User: The target is a polymer-forming cytoskeletal family protein, possibly a single domain of it.

Target sequence: MSNNNEFLNITTNNVGEVKINGKSYFGRSVVVNGTSVTVDGNTVSGLEPNIKVEVLGSCESVNTTSGDVHIKEAAQQVKTMSGDVTCGNVFGNVSTMSGDVKCGDISGSVSTMSGDILNKG

Starting nanobody, numbered sequentially along the chain: QVQLVESGGGLVQPGGSLRLSCAASRSISSFNGVGWYRQAPGKERESVASHTIYKGTEYADSVKGRFTISRDNAKNTVYLQMNSLKPEDTAVYYCTTWDSTTYEMSWGQGTQVTVSS

Predicted complex (target, then binder):
């Protein structure tokens, strides 16, 4: 079964260093789908089963189905199905189905089915 | 947007069974997660059952062995079979799905389950 659905899509606020499974790249957009990992539209690897992304700055949006994401600074919007996300303050909304989110203050709304949200109020 | 409509709730005696259905407005074969949660008046909502592509099937301890989540992709429907029902199972039950193209959870209006003698 060919699976071209995106399962991770991260947009940073500024072009900068991102680490994907420990390797450093320079860009703003990280997309992982069923066939590839891309940074700013450029393929950097094929499909990998366990994606971990570190962003050394702040993010506009964090969307993950299963990959784990660590954002060193703030995020505007966080959505995860089962991937774990850590970040600073969230200036928008947090939504999770079963993934855990550890973050600072959340300015927007929080929606969770079974994921834990640990925020420092 | 996916629209979800739950049905199959109702009034049932302790020990009885119900099967809840959750009909989706479009194909569910690409959904990476489906689940059911419930909320009783004055209580926080709780996850009852879920199936995700990465964690598999999980049940709350309070329903394990009594409830079964399933899906029928041909009918675009998610099910919750509820057996050996107890008064503590009284709640509004909601199904939920994760749409991998939009990164959005969706859930419907819910269906009331009341277990009383």
């Amino acid at each position: 079964m060919s699976n071209n659905n995106e399962f991770l899509n991260i947009t940073t606020n500024n072009v900068g260093e991102v680490k994907i499974n420990g390797k450093s790249y320079f860009g703003r957009s990280v997309v992982v789908n069923g066939t590839s990992v891309t940074v700013d539209g450029n393929t950097v690897s094929g499909l990998e089963p366990n994606i971990k992304v570190e962003v050394l700055g702040s993010c506009e949006s964090v969307n993950t189905t299963s990959g784990d994401v660590h954002i060193k600074e703030a995020a505007q919007q966080v959505k995860t199905m089962s991937g774990d996300v850590t970040c600073g303050n969230v200036f928008g909304n947090v939504s999770t189905m079963s993934g855990d989110v550890k973050c600072g203050d959340i300015s927007g709304s929080v929606s969770t089915m079974s994921g834990d949200i640990l925020n420092k109020g | 947007q996916v629209q979800l409509v739950e049905s199959g709730g109702g009034l049932v005696q302790p020990g009885g069974s119900l099967r809840l259905s959750c009909a989706a407005s479009r194909s569910i074969s690409s959904f990476n997660g489906v689940g059911w949660y419930r909320q009783a008046p004055g209580k926080e909502r709780e996850s009852v059952a879920s199936h995700t592509i990465y964690k598999g099937t999980e049940y709350a301890d309070s329903v394990k062995g009594r409830f079964t989540i399933s899906r029928d992709n041909a009918k675009n429907t998610v099910y919750l079979q509820m057996n050996s029902l107890k008064p503590e199972d009284t709640a509004v039950y909601y199904c939920t799905t994760w749409d991998s193209t939009t990164y959005e959870m969706s859930w419907g209006q819910g269906t009331q389950v009341t277990v009383s003698s």

All structures and effects on binding here are computed estimates, untested by experiment.

What does Tyr54Lys do in the binder's CDR2?

Expert: The predicted effect is positive. Tyr54 rests against the target's Thr65 and Ser66, whereas the lysine lies against Ser82 and forms a salt bridge with Asp68. The binder's Thr52 also picks up a hydrogen bond to the target's Ser98. Pairing a long, positively charged side chain with an acidic residue probably explains the gain. This candidate becomes the working design.

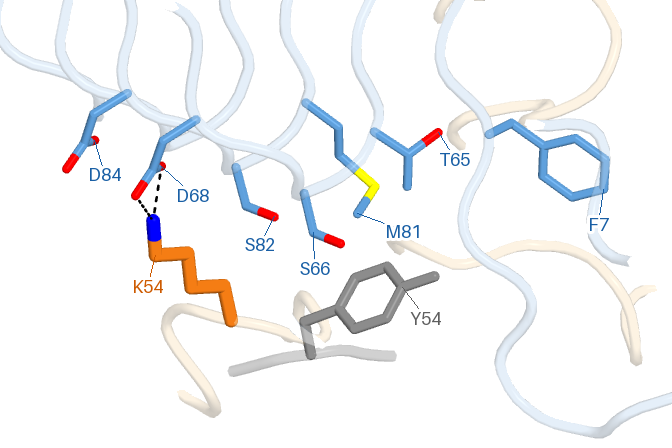
Tyr54Lys near the target's Thr65, Ser66, Asp68 and Ser82, with the old side chain gray, the new one orange and target residues blue. The close-ups each come from a single predicted structure, whose polar contacts are dashed; the text counts only contacts that most of the models share.

User: How about Asn32Asp/Trp98Phe, in CDR1 and CDR3?

Expert: Together they have a strongly positive predicted effect. Asp32 trades the asparagine's hydrogen bond to the backbone of the target's Asn5 for one to Ser2. Phe98 gives up the tryptophan's contact with Lys79 but stays against Thr80, Met81 and Met97, while the binder's Tyr103 gains contact with Thr64 and Thr65. A smaller ring may fit better by the methionines, though neither swap can be credited alone. Both enter the working design.

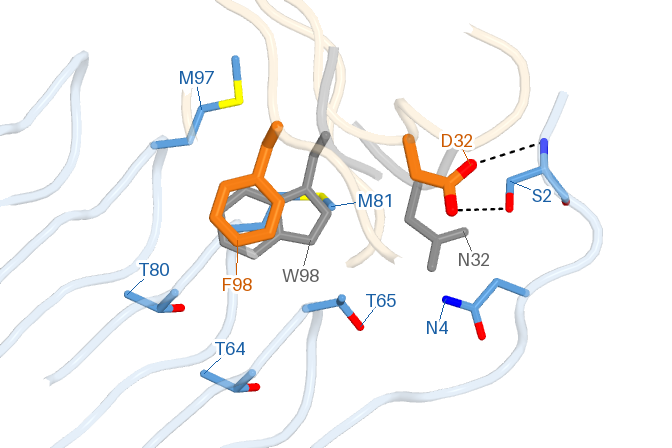
Asn32Asp/Trp98Phe with the target's Ser2, Thr80, Met81 and Met97.

User: What if that ring gains a hydroxyl, with Phe98Tyr?

Expert: The predicted effect is strongly negative. Tyrosine keeps the contacts with the target's Thr80, Met81 and Met97, touches Thr65 and hydrogen-bonds to the Thr64 backbone. Meanwhile, the binder's Tyr103 loses Thr65. The hydroxyl may crowd this spot or cost more to strip of water than the new bond repays. Phe98 stays.

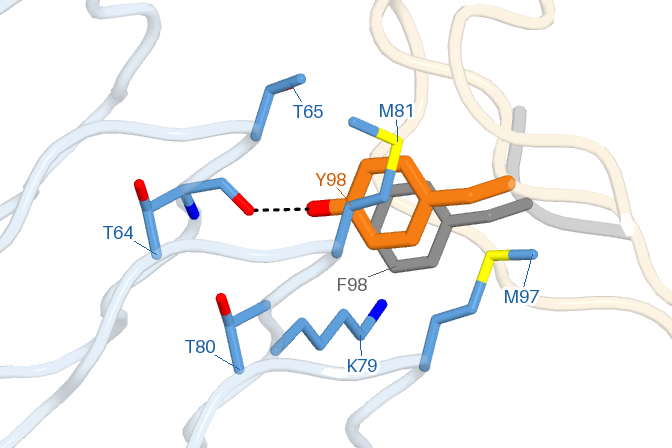
Phe98Tyr among the target's Thr64, Thr65, Thr80, Met81 and Met97.

User: And Thr97Trp, next door in CDR3?

Expert: Its predicted effect is neutral. Threonine and tryptophan both only graze the target's Met97, so the added bulk appears to find little to hold. Elsewhere, the binder's Phe31 meets the target's Phe7 and its Lys55 pairs with Asp84, without a net benefit. The working design keeps Thr97.

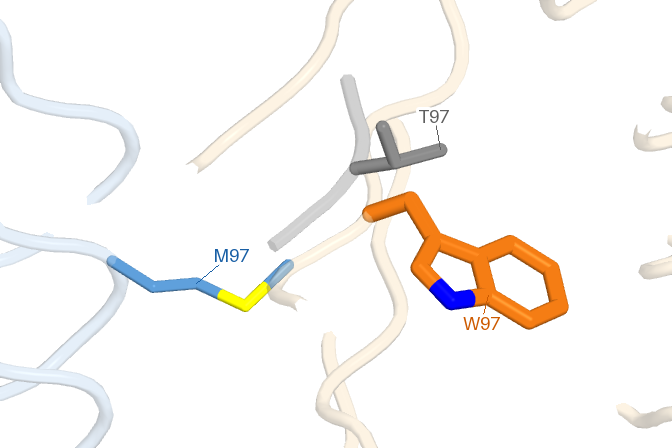
Thr97Trp beside the target's Met97.

User: What comes of Phe98Ala/Ser100Pro, both in CDR3?

Expert: This pair is predicted to have a large negative effect. Ala98 retains only the target's Met81, losing Thr80 and Met97, and position 100 has just glancing contacts before and after. The hydrogen bond from the binder's Arg45 to the target's Thr112 backbone also goes. Removing the ring plausibly leaves a gap, but proline could contribute by constraining the loop. Neither swap is kept.

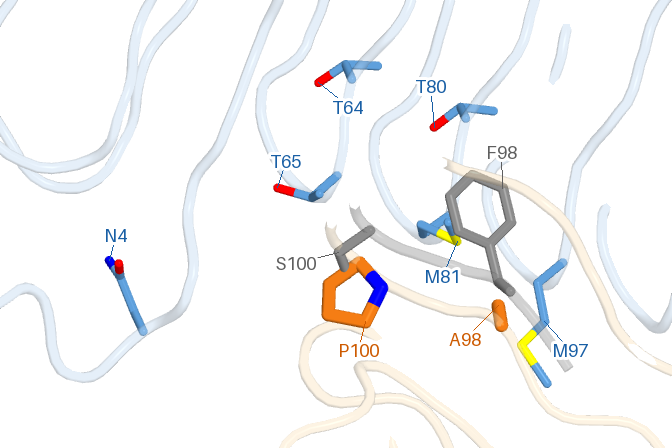
Phe98Ala/Ser100Pro near the target's Thr65, Thr80, Met81 and Met97.

User: How does Phe98Tyr/Tyr103Leu fare in the same loop?

Expert: The effect is predicted to be strongly negative. In the working design, Phe98 lies against the target's methionines and Tyr103 covers a patch including Asn9, Asn63 and Lys79. This candidate has no reliably modeled binding position, so its contacts cannot be interpreted. Phe98Tyr is already unfavorable alone, which leaves the leucine's share unclear. Both are dropped.

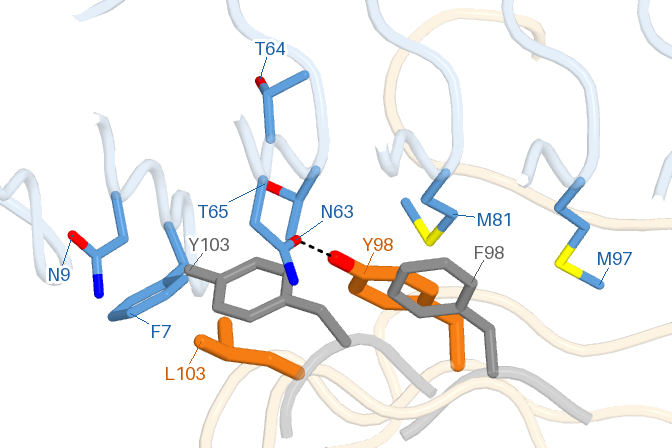
Phe98Tyr/Tyr103Leu with the target's Asn9, Asn63, Thr64, Met81 and Met97.

User: What happens with Lys55Tyr in CDR2?

Expert: It has a sharply negative predicted effect. Lys55 lies against the target's Ser98 and hydrogen-bonds to its backbone. With tyrosine, the nanobody docks differently, and the new residue touches Val15 and hydrogen-bonds to Asp40. The lysine's charge or flexibility may help hold the original arrangement, so the working design retains it.

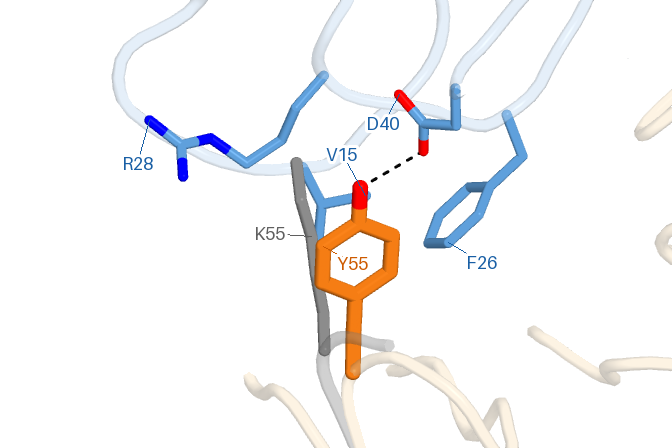
Lys55Tyr near the target's Val15, Phe26, Arg28 and Asp40, with the old binder laid onto the new pose.

User: What about Tyr103Leu by itself?

Expert: Alone, it is strongly negative in the prediction. Tyr103 hydrogen-bonds to the target's Glu6 and lies across Asn9, Asn63, Thr64, Thr65 and Lys79. Leucine reaches just Phe7 and Asn63, and the binder's Arg45 loses its bond to Thr112. A short, branched side chain seems unable to cover this surface as a flat ring does. The swap is set aside.

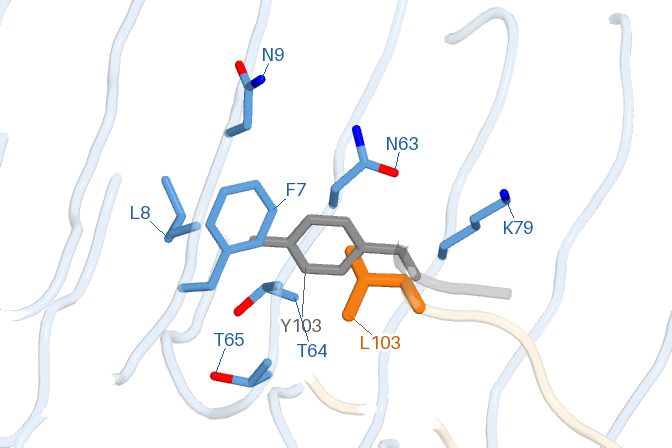
Tyr103Leu with the target's Phe7, Asn9, Asn63, Thr64 and Lys79.

User: And Tyr103Phe at that position?

Expert: Here the predicted effect is positive. Phenylalanine gives up the interaction with the target's Glu6, preserves the tyrosine's other contacts and adds Phe7 and Leu8. The binder's Phe31 and Ser100 also settle against Phe7. Taken with the leucine result, this suggests that the ring is what matters, and that it sits better by these nonpolar residues without a hydroxyl. Phe103 joins the working design.

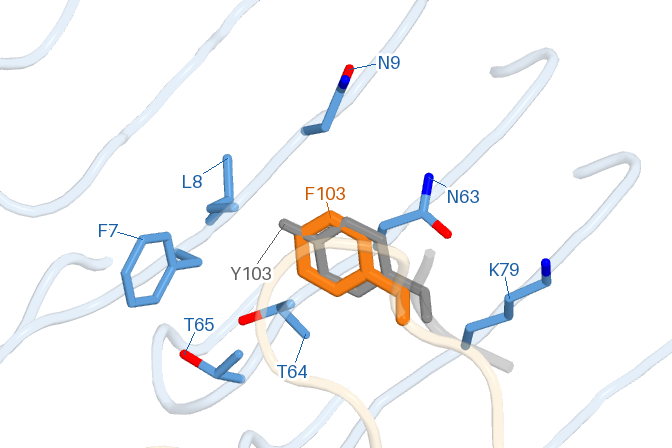
Tyr103Phe against the target's Phe7, Leu8, Asn9, Asn63 and Lys79.

User: Back in CDR2, what does Lys54His do?

Expert: The prediction shows a large negative effect. In the working design, Lys54 now forms salt bridges with the target's Asp68 and Asp84. Histidine hydrogen-bonds to Ser66 and Ser82 but pairs with neither aspartate, and the binder's Phe31 loses Asn5 and Phe7. Being shorter and mostly uncharged at neutral pH, histidine is probably ill suited to this acidic spot. Lys54 remains.

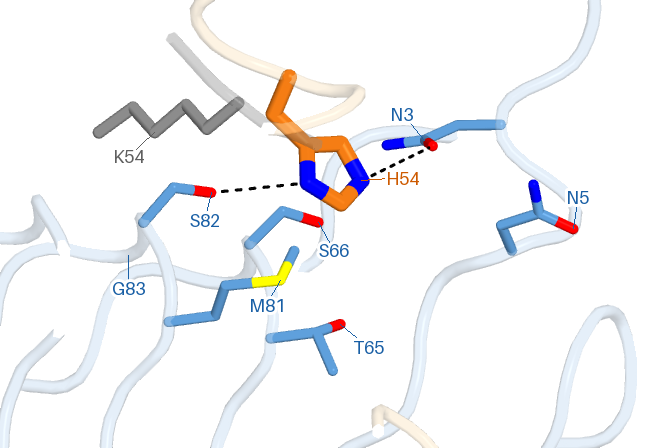
Lys54His near the target's Thr65, Ser66 and Ser82.

User: How does Lys54Arg compare?

Expert: The predicted effect is essentially neutral. Arginine keeps the salt bridge with the target's Asp68 and hydrogen-bonds to the Ser66 backbone, although the bridge to Asp84 is gone. A long cationic side chain that reaches Asp68 appears to be enough. With no clear gain, the working design stays with lysine.

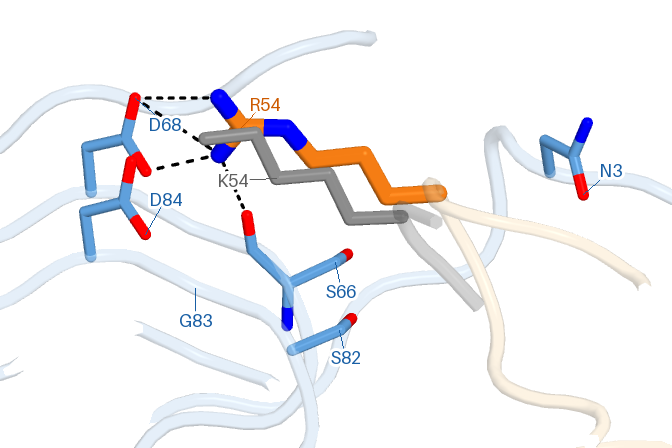
Lys54Arg with the target's Ser66, Asp68, Ser82 and Asp84.

User: And removing that side chain with Lys54Gly?

Expert: That gives a negative predicted effect. Glycine merely brushes the target's Ser66 and Ser82, and both salt bridges disappear, which fits a preference for positive charge here. The contacts do not explain why the penalty is smaller than with histidine. Lysine is retained.

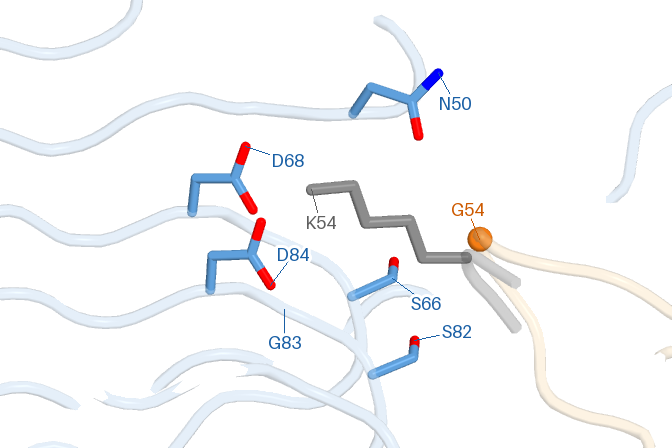
Lys54Gly near the target's Ser66, Asp68, Ser82 and Asp84.

User: What is the result of Val34Gly/Glu58Arg, in CDR1 and CDR2?

Expert: For this candidate, the predicted effect is strongly negative. Position 34 hardly meets the target's Met97 in either form. Arg58 makes hydrogen bonds to the backbones of Ser98 and Ser114, where the glutamate was scarcely involved. However, the binder's Phe31 loses Asn5 and Phe7, and its Arg45 loses Thr112. Glycine might loosen the nanobody's fold, or arginine might shift the docking, but their effects cannot be separated. Neither is carried forward.

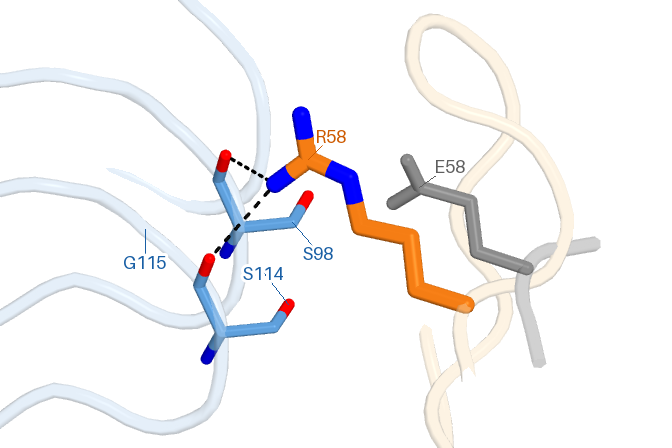
Glu58Arg beside the target's Ser98, Ser114 and Gly115.

User: What about Thr52Gly/Phe98Leu, in CDR2 and CDR3?

Expert: A large negative effect is predicted. Thr52 and Phe98 both lie against the target's Met81 and Met97, with Thr52 also hydrogen-bonding to Ser98. After the swaps, the complex is too uncertain to assign new contacts. Trimming both residues may remove too much support around the methionines, though either swap could be responsible. The working design is unchanged.

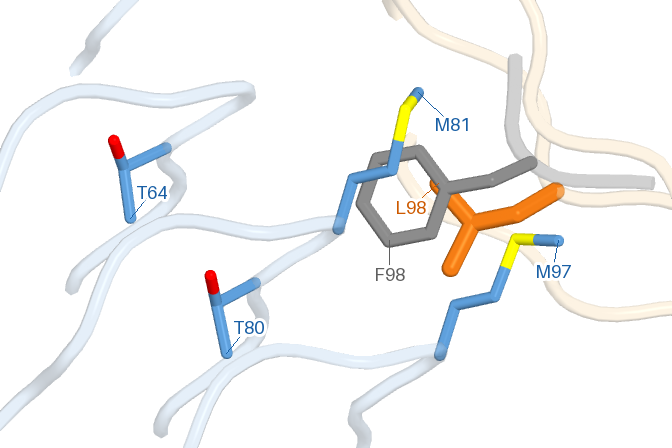
Phe98Leu with the target's Thr64, Thr80, Met81 and Met97.

User: How does Thr96Arg, at the base of CDR3, turn out?

Expert: It comes out strongly negative in the prediction. The binder's threonine touches the target's Met113. Arginine keeps that contact and adds hydrogen bonds to the target's Ser111 and Thr96 backbone. Yet the binder's Arg45, Thr52 and Ile53 lose their contacts with Thr112, Ser82 and Thr65, respectively. The bulky, charged side chain may push the surfaces out of register, so threonine stays.

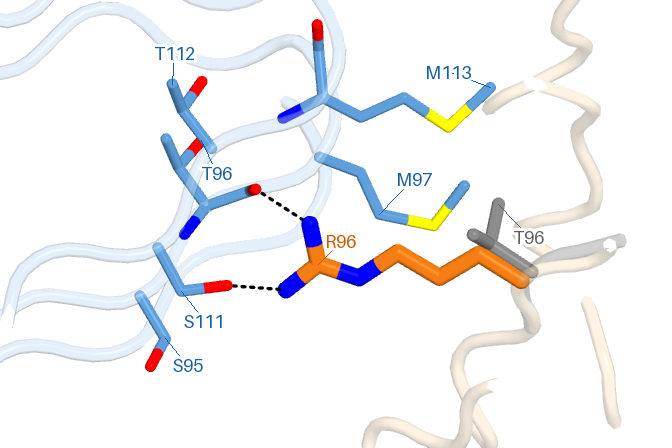
Thr96Arg near the target's Thr96, Ser111, Thr112 and Met113.

User: What does Ser100Pro do on its own?

Expert: Its predicted effect is negative. Proline touches the target's Phe7 just as serine does, but the binder's Phe31 loses Phe7, Ile53 loses Thr65 and Arg45 loses its bond to Thr112. Proline restricts the backbone and lacks an amide hydrogen, so it may reshape CDR3 enough to disturb other contacts. Ser100 is kept.

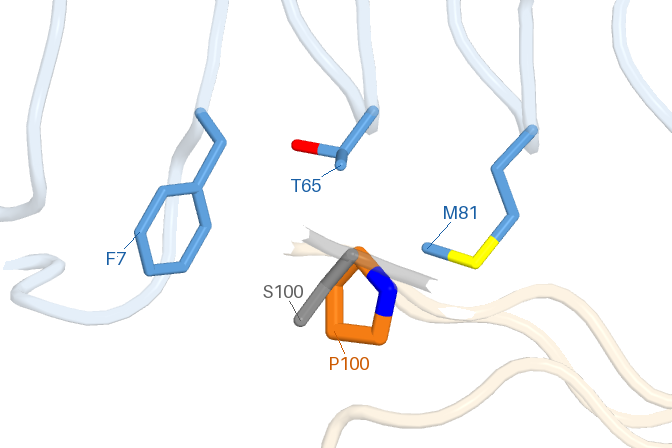
Ser100Pro with the target's Phe7, Thr65 and Met81.

User: And Glu104Asp, further along CDR3?

Expert: The predicted effect is negligible. Both residues form a salt bridge with the target's Lys79, whose flexible side chain can presumably accommodate the shorter partner. The working design keeps Glu104.

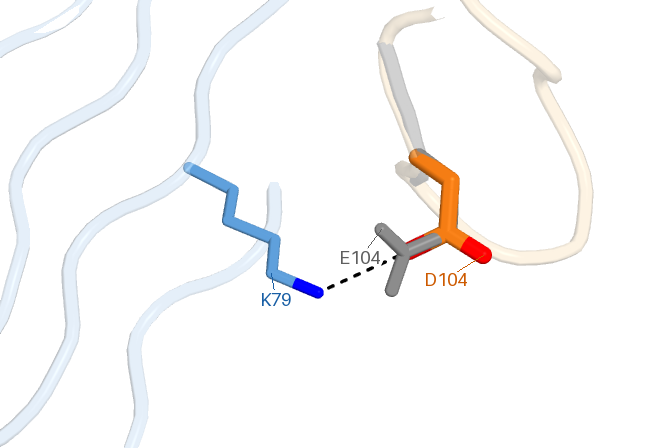
Glu104Asp beside the target's Lys79.

User: What does Thr52Leu do in CDR2?

Expert: The effect predicted for it is strongly negative. Thr52 nestles against the target's Met81, Ser82 and Met97 and hydrogen-bonds to Ser98. The leucine candidate yields no dependable docking, so no new contacts can be read. Leucine is larger and has no hydroxyl, and either difference could disrupt a snug, partly polar site. Thr52 stays.

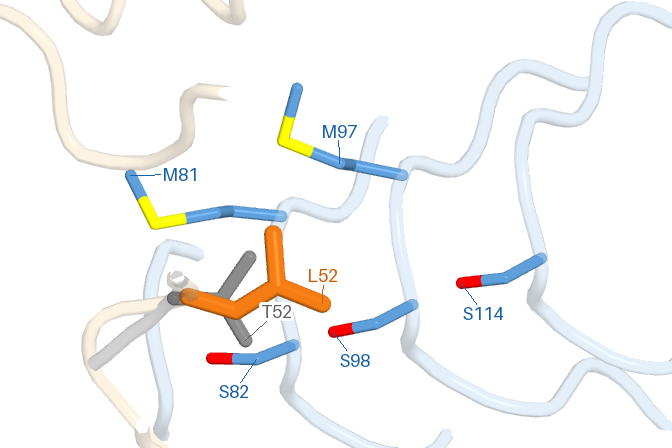
Thr52Leu near the target's Met81, Ser82, Met97 and Ser98, with the variant laid onto the earlier design's pose.

User: Which design is best overall, and what does this target want from a binder?

Expert: The best carries Asn32Asp/Tyr54Lys/Trp98Phe/Tyr103Phe. It is predicted to bind far better than the starting nanobody, and its interface is modeled with confidence.

Its sequence is: QVQLVESGGGLVQPGGSLRLSCAASRSISSFDGVGWYRQAPGKERESVASHTIKKGTEYADSVKGRFTISRDNAKNTVYLQMNSLKPEDTAVYYCTTFDSTTFEMSWGQGTQVTVSS

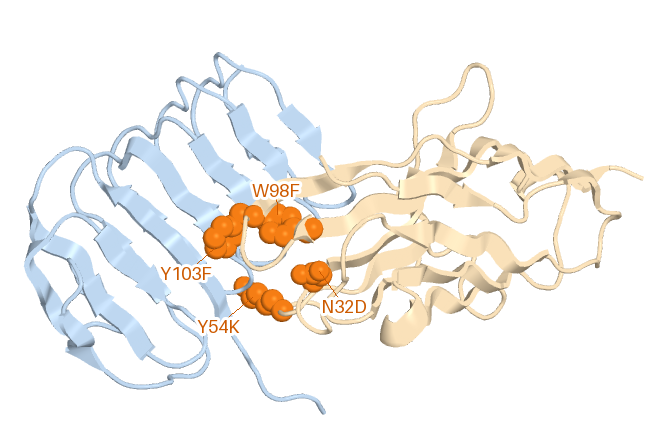
The whole final complex, with the target pale blue, the binder pale orange and the side chains that differ from the start shown as orange spheres.

In CDR3, the predictions favor aromatic rings without hydroxyls at two positions. The binder's Phe98 lies against the target's Thr80, Met81 and Met97, and its Phe103 spans Phe7 to Asn9, Asn63 to Thr65, and Lys79. Beside it, either acidic residue at position 104 pairs with Lys79.

In CDR2, they favor a long, positive side chain at position 54, lysine or arginine, reaching the target's Asp68. They also favor keeping the binder's Lys55, which meets Ser98 and Asp100, and the small, polar Thr52 between the methionines and Ser98. At the edges, the binder's Phe31 rests on Phe7, while its Thr96 and framework residues Arg45, Ser47 and Trp107 hold the stretch from Thr112 to Ser114. Asp32 arrives only alongside Phe98, so its own value is unknown.

The predictions disfavor tyrosine at binder positions 55 and 98, leucine at 52 and 103, histidine or glycine at 54, arginine at 96 and proline at 100. Extra hydrogen bonds alone are a poor guide, since several candidates gain them and still fare worse as established contacts are lost.